# Design review: a nanobody against MraZ

The target is the transcriptional regulator MraZ from Eubacteriales.

Target sequence: MFGKYKHTLDPKGRLFVPAKLREELGSSFYIAKAPDACLTIYTEEEWQKVLAHCNELPASKARIMRVFFANICKCEPDKQGRFLLPEDYRNYAGITQEVVFLGQAGRAEIWSAERYDEEERKYLTPEAIANAMEELGF

Starting nanobody, numbered sequentially along the chain: QVQLQESGGGLVQAGGSLRLSCAASGSTISGNQMTWYRQAPGKQREWVATMSFIGYLDYASSVEGRFTLSRDNAKNTVYLQMNSLKPEDTAVYYCNLYVGSSSYWGQGTQVTVSS

Structure prediction before any mutation:
């Protein structure tokens, strides 16, 4: 799934799943706290891949896996495609009102619009684009 | 209808212990995410501890090592054992249950830690 979708948190802390992502996300999906202080959405298929990968990790990763699994929220949107984003997840991601959904292959991300603007400025500067093109040999 | 009832709050001296309970009806706690929050007067509500839908536990750094989550499935109840209490732990404690796409809150229980 791909795309950038701007949405607004309602006063109760609910979001609509973007219409173009609903079929791919399905009737249930999983929300995780991500390292970049955003949220990651796993489809059921991607969640099963995450579980399979974690079964192959060495025991030295056990504490990191516990933190990750303690902060996974299973979400089942209502008939109108709404879900409530838990308060500690909103606080973690700095979400107060405006969000950006980013579709990726088999995953999505939820960002505060403010944090996404900062990330976009860092990522799409002329210098960053020039460096990336030089590194790739263009 | 999902309902949560907290209990076990009270007044305790610093260094003491309390056990909070959150009893649920209308839904099981097992298989759903259960979170404790607290709110001190004049402050924003803060996250304390979570039991995820698959049973993993995490704690805020301010309480880790002092607070312990546990669950009694037969009573459909989650417990927060609070040891080595400090005056800064004084707050109203709320339990929260996340089911499907909805969140349910208890009414809160007051914890007061005197020095």
């Amino acid at each position: 799934m791909f795309g950038k979708y701007k949405h607004t948190l309602d006063p109760k802390g609910r979001l609509f799943v973007p219409a173009k992502l609903r079929e791919e996300l399905g009737s249930s999906f999983y929300i995780a706290k991500a390292p970049d202080a955003c949220l990651t959405i796993y489809t059921e298929e991607e969640w099963q891949k995450v579980l399979a990968h974690c079964n192959e990790l060495p025991a030295s990763k056990a504490r990191i896996m516990r933190v990750f699994f303690a902060n996974i929220c299973k979400c089942e949107p209502d008939k109108q495609g709404r879900f409530l984003l838990p308060e500690d997840y909103r606080n973690y991601a700095g979400i107060t009102q405006e969000v950006v959904f980013l579709g990726q292959a088999g995953r999505a991300e939820i960002w505060s619009a403010e944090r996404y603007d900062e990330e976009e400025r860092k990522y799409l500067t002329p210098e960053a684009i020039a460096n990336a093109m030089e590194e790739l040999g263009f | 209808q999902v309902q949560l009832q907290e209990s076990g709050g009270g007044l305790v001296q610093a260094g003491g212990s309390l056990r909070l309970s959150c009893a649920a009806s209308g839904s099981t706690i097992s298989g759903n995410q259960m979170t404790w929050y607290r709110q001190a007067p004049g402050k924003q509500r803060e996250w304390v501890a979570t039991m995820s839908f698959i049973g993993y536990l995490d704690y805020a750094s301010s309480v880790e090592g002092r607070f312990t989550l546990s669950r009694d499935n037969a009573k459909n109840t989650v417990y927060l054992q609070m040891n080595s209490l400090k005056p800064e732990d004084t707050a109203v404690y709320y339990c929260n249950l996340y089911v499907g796409s909805s969140s349910y809150w208890g009414q809160g229980t007051q914890v007061t830690v005197s020095s």

All structures and binding changes here are computed predictions, not laboratory observations.

## CDR2 and CDR3 contacts

The Y56D, G100A variant is predicted to bind far less tightly than the starting design. In the starting complex, the binder's Tyr56 in CDR2 rests on the target's helical Arg66, Phe69 and Ala70, while Gly100 in CDR3 shares a backbone hydrogen bond with the target's Glu76. The variant has no reliable pose. Aspartate may cover this partly nonpolar patch poorly, or alanine may restrict the loop.

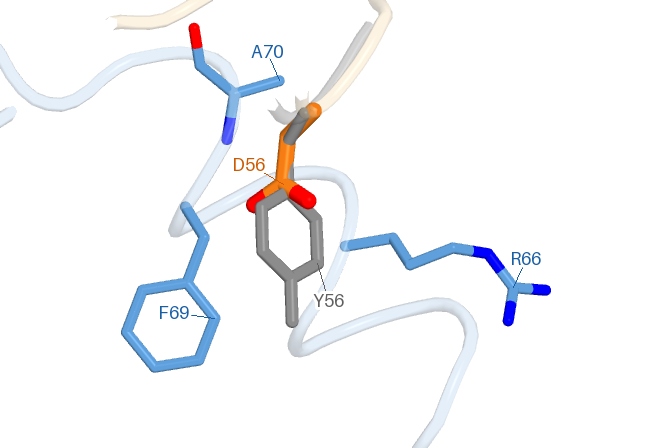
Y56D, overlaid on the earlier pose near the target's Arg66, Phe69 and Ala70, with the old side chain gray, the new one orange and target residues blue. The close-ups each come from a single predicted structure, whose polar contacts are dashed; the description keeps to bonds found in a majority of the models.

Relative to the starting design, L57F with S101A strengthens the predicted association, making this the current lead. Binder position 57 only grazes the target's Ala70, before and after. Ala101 gives up serine's hydrogen bond to the target's Glu76 backbone, but keeps its packing on Pro77 and Phe83 and its backbone bond with Leu84. The hydroxyl appears dispensable, though the contacts do not explain the gain.

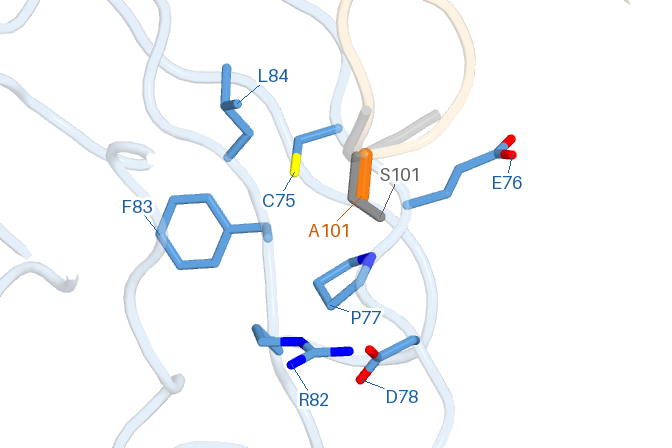
S101A beside the target's Glu76, Pro77, Phe83 and Leu84.

For the S52P, Y98W variant, predicted affinity declines sharply, and its placement is uncertain. The binder's Ser52 normally touches the target's Ala70 and hydrogen-bonds to the Phe69 backbone. Binder Tyr98 lies against the target's Cys73, Cys75, Leu84 and Pro86 and bonds to the Leu84 backbone. Proline cannot donate a hydrogen bond, and tryptophan may be too bulky.

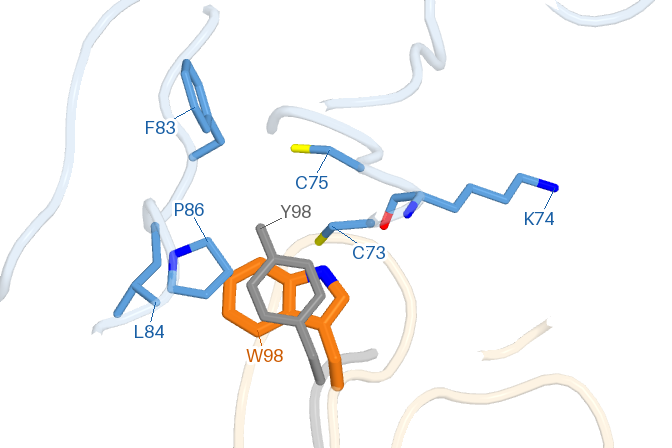
Y98W, overlaid on the earlier pose among the target's Cys73, Cys75, Leu84 and Pro86.

The Y56I, S103L design is expected to bind much more weakly than the current lead and finds no dependable pose. Isoleucine is hydrophobic but lacks the flat face that binder Tyr56 offers the target helix. Leucine might also crowd the target's Leu84, which the binder's small Ser103 touches.

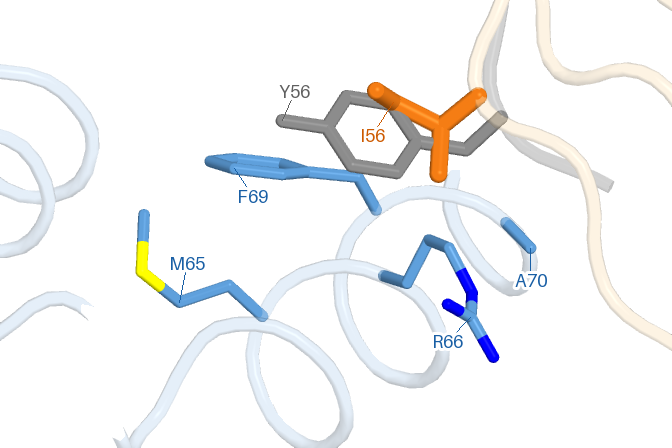
Y56I near the target's Arg66, Phe69 and Ala70.

Against the current lead, S52G with Y98F greatly weakens the modelled association, leaving the pose unresolved. Each mutation removes a binder hydroxyl from a residue that bonds to the target backbone, at Phe69 and Leu84 respectively. Glycine may also loosen CDR2, and the effects cannot be separated.

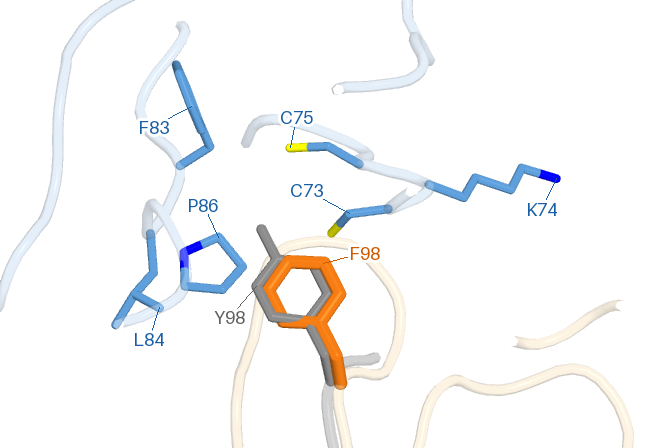
Y98F, overlaid on the earlier pose by the target's Cys73, Leu84 and Pro86.

With S52W and S103A, computed affinity falls steeply and no trustworthy complex emerges. Tryptophan probably cannot fit where the binder's Ser52 sits close against the target's Phe69 and Ala70. Trimming binder Ser103 beside the target's Leu84 seems milder, but is not tested alone.

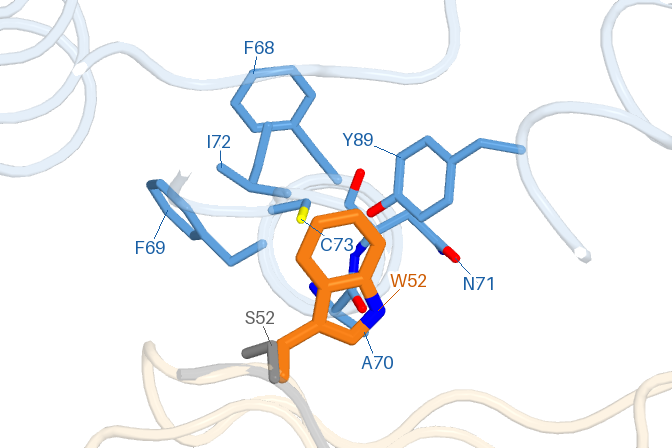
S52W, overlaid on the earlier pose near the target's Phe69, Ala70 and Asn71.

The Y56V, G100S variant is predicted to bind far more loosely than the current lead, in no well-defined orientation. Valine offers the target helix much less surface than tyrosine. Serine at binder position 100 may also disfavor the backbone shape that lets glycine pair with the target's Glu76.

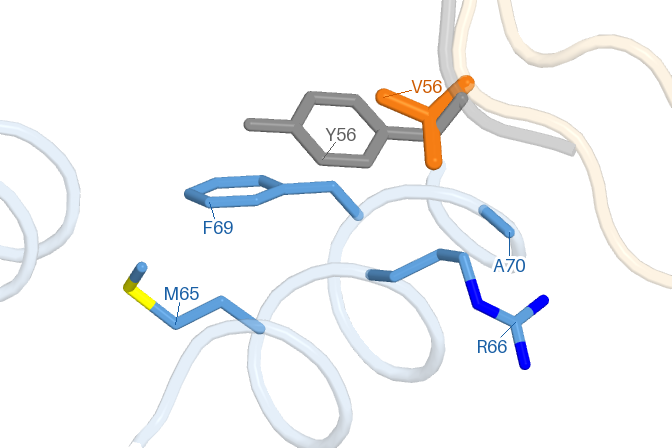
Y56V beside the target's Arg66, Phe69 and Ala70.

Compared with the current lead, D58L with A101Y severely weakens the predicted association, and the pose is uncertain. Leucine cannot reproduce the hydrogen bond from the binder's Asp58 to the target's Asn71. Tyrosine may overfill the space binder Ala101 occupies against the target's Pro77 and Phe83.

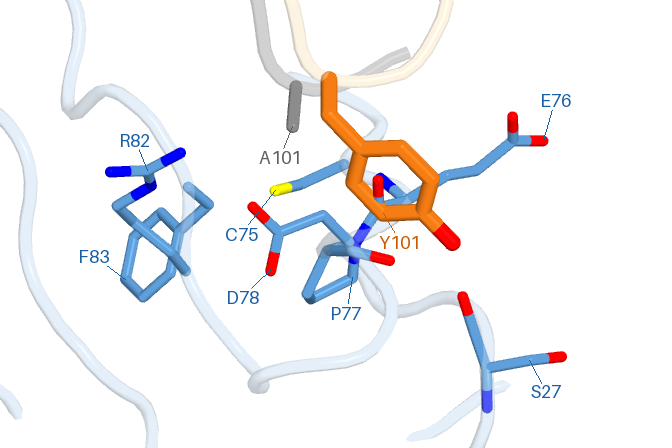
A101Y, overlaid on the earlier pose near the target's Pro77, Asp78 and Phe83.

For Y56D with A101P, expected affinity drops a long way, again without a reliable pose. The binder loses its ring on the target helix. Proline also lacks a backbone NH and constrains the loop, which could disrupt the pairing of binder residue 101 with the target's Leu84.

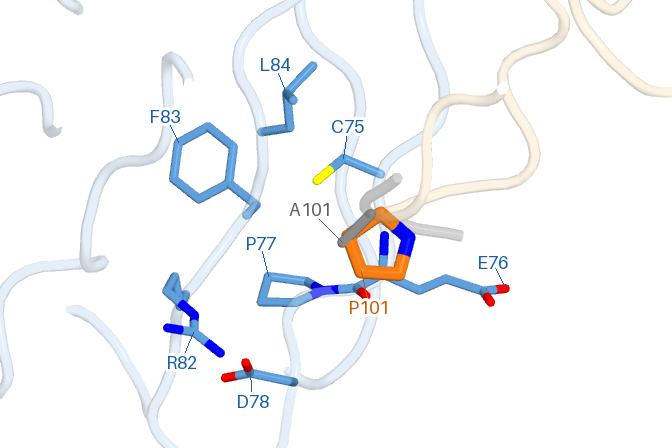
A101P, overlaid on the earlier pose beside the target's Pro77, Phe83 and Leu84.

## CDR3 along the target's strands

The Y98H, G100N design is modelled to bind much less tightly than the current lead. Of tyrosine's contacts, the binder's His98 keeps only packing on the target's Leu84. Asn100 merely brushes the target's Glu76 and Leu84, without glycine's backbone bond. Binder Ala101 also loses its Phe83 packing and its bond with Leu84, suggesting that the loop shifts as a whole.

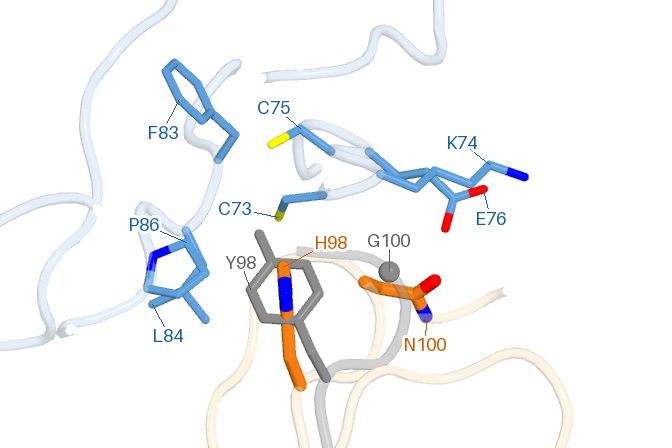
Y98H and G100N near the target's Cys73, Glu76, Leu84 and Pro86.

## The target helix and the edge of CDR3

Relative to the current lead, Y56F with S102D strengthens the computed association, and both mutations are carried forward. The binder's Phe56 retains tyrosine's contacts with the target's Arg66, Phe69 and Ala70, so the ring seems to matter more than the hydroxyl. Binder Ser102 has no stable partner, whereas Asp102 forms a salt bridge with the target's Arg14. Binder Phe53 also picks up the target's Cys73. The charge pair plausibly helps, though neither mutation is isolated.

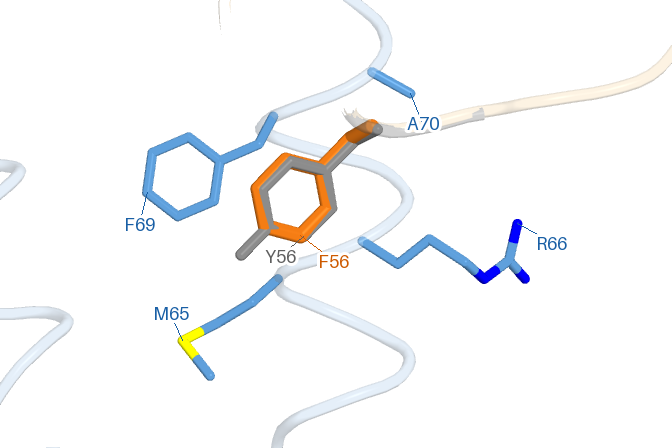
Y56F alongside the target's Met65, Arg66, Phe69 and Ala70.

## The CDR2 rings

For the F53S, F56S variant, predicted affinity declines heavily, with no credible pose. The binder's Phe53 ordinarily nestles among the target's Tyr30, Trp47, Ile72, Cys73 and Lys74, while Phe56 covers the helix. Two small polar serines probably leave both patches uncovered.

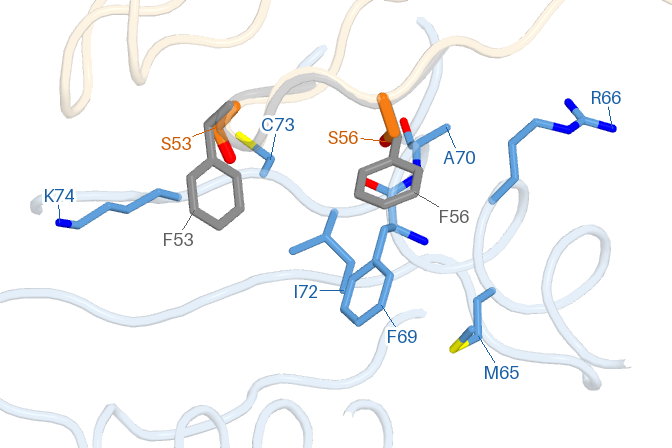
F53S and F56S, overlaid on the earlier pose near the target's Arg66, Phe69, Ile72 and Lys74.

The S52A, F53L design is expected to bind far less tightly than the current lead and cannot be placed with confidence. Alanine removes the binder hydroxyl facing the target's Phe69 backbone. Leucine stays nonpolar but may match the target's aromatic Tyr30 and Trp47 less well than phenylalanine.

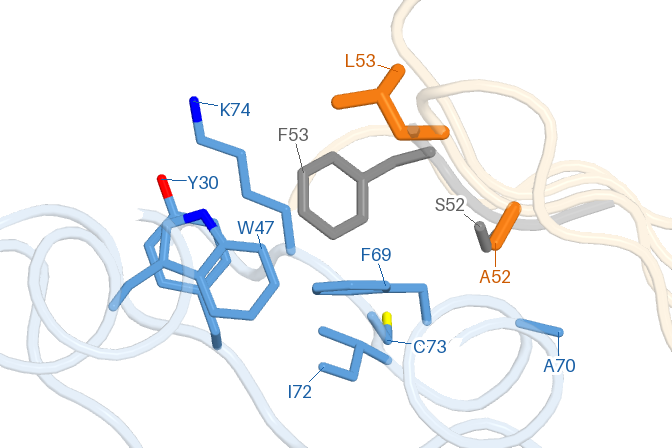
F53L and S52A, overlaid on the earlier pose by the target's Tyr30, Trp47, Phe69 and Ile72.

## Around the target's Asn71, Leu84 and Asp88

Against the current lead, D58S with Y98H strengthens the predicted association, and this design becomes the current lead. The binder's Ser58 only skims the target's Ala70 and Asn71, giving up aspartate's salt bridge to Arg66 and hydrogen bond to Asn71. Binder His98 keeps the target's Leu84 and Pro86 but loses both cysteines and the backbone bond.

Elsewhere, the binder's Gln33 and Thr50 gain hydrogen bonds to the target's Asp88 as Tyr37 loses one. Binder Gly100 releases the target's Glu76, and Ala101 trades Pro77 for Asp78. The binder may be reseating in a way that outweighs the local losses. Since Y98H fares poorly alongside G100N, its value seems to depend on context.

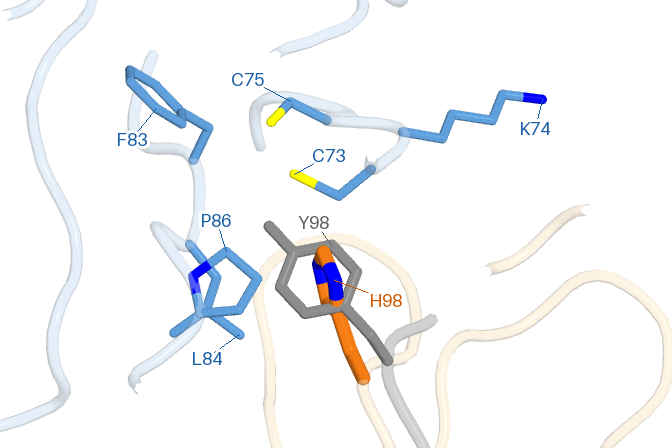
Y98H near the target's Cys73, Cys75, Leu84 and Pro86.

With F53Y and H98Y, modelled affinity declines. The binder's Tyr53 hydrogen-bonds to the target's Trp47 but no longer packs on it or on Cys73, and binder Ile54 loses Trp47 too. Tyr98 recovers its earlier contacts, and the bonds from binder Tyr37 to Asp88 and Gly100 to Glu76 return. Binder Gln33 now touches the target's Cys73, but it and Thr50 lose their bonds to Asp88. That loss, or a hydroxyl in a largely nonpolar site, may explain the decline.

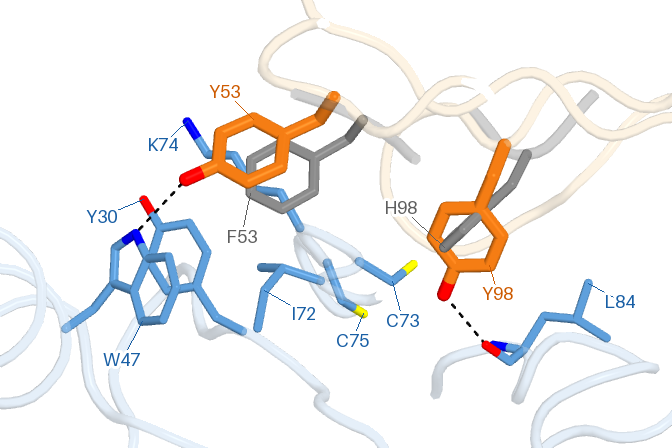
F53Y and H98Y among the target's Tyr30, Trp47, Cys73 and Leu84.

The Q33V, G100R variant is predicted to bind much more weakly than the current lead, with no settled pose. Valine in CDR1 cannot make the hydrogen bond from binder Gln33 to the target's Asp88. Binder Gly100 now has little target contact, so any harm from arginine may come through bulk or loop shape.

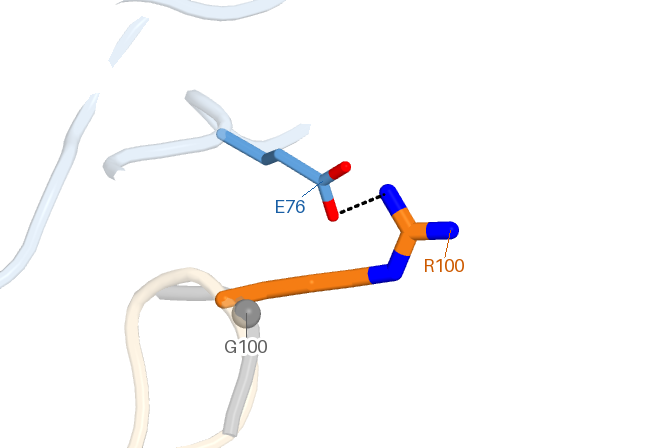
G100R beside the target's Glu76.

## The whole interface

The best design carries Y56F, L57F, D58S, Y98H, S101A and S102D. It has a confidently modelled interface and is predicted to bind far more tightly than the starting nanobody.

Final sequence: QVQLQESGGGLVQAGGSLRLSCAASGSTISGNQMTWYRQAPGKQREWVATMSFIGFFSYASSVEGRFTLSRDNAKNTVYLQMNSLKPEDTAVYYCNLHVGADSYWGQGTQVTVSS

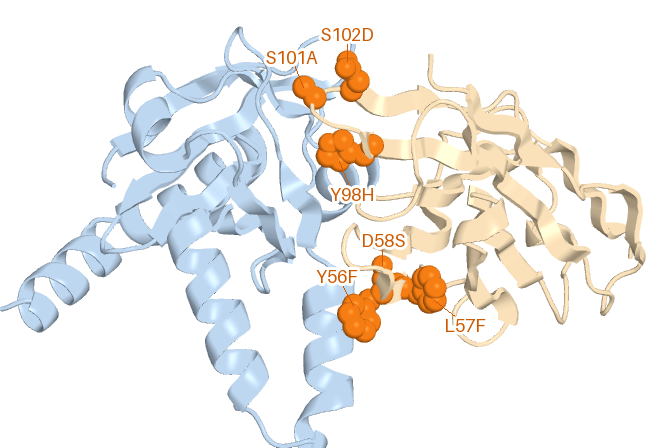
The final complex, with the target pale blue, the binder pale orange and side chains that differ from the start as orange spheres.

The predictions favor two phenylalanines in CDR2: binder Phe53 among the target's Tyr30, Trp47 and Ile72, and Phe56 over Arg66, Phe69 and Ala70, with Ile54 packing nearby. They favor serine at binder position 52, bonded to the target's Phe69 backbone. The target's acidic Glu87 pairs with binder Arg45, while Asp88 takes hydrogen bonds from binder Gln33, Thr50 and Tyr37 and packs against binder Thr35 and Trp47.

In CDR3, the favored pattern is histidine at 98 against the target's Leu84 and Pro86 (together with Ser58 in CDR2), glycine at 100, a small residue at 101 and aspartate at 102 facing the target's Arg14.

The predictions argue against replacing Ser52 or Gly100, losing the ring at 53 or 56, and putting tyrosine or proline at 101. Because every mutation is tested in a pair, these preferences are inferences from recurring patterns rather than isolated effects.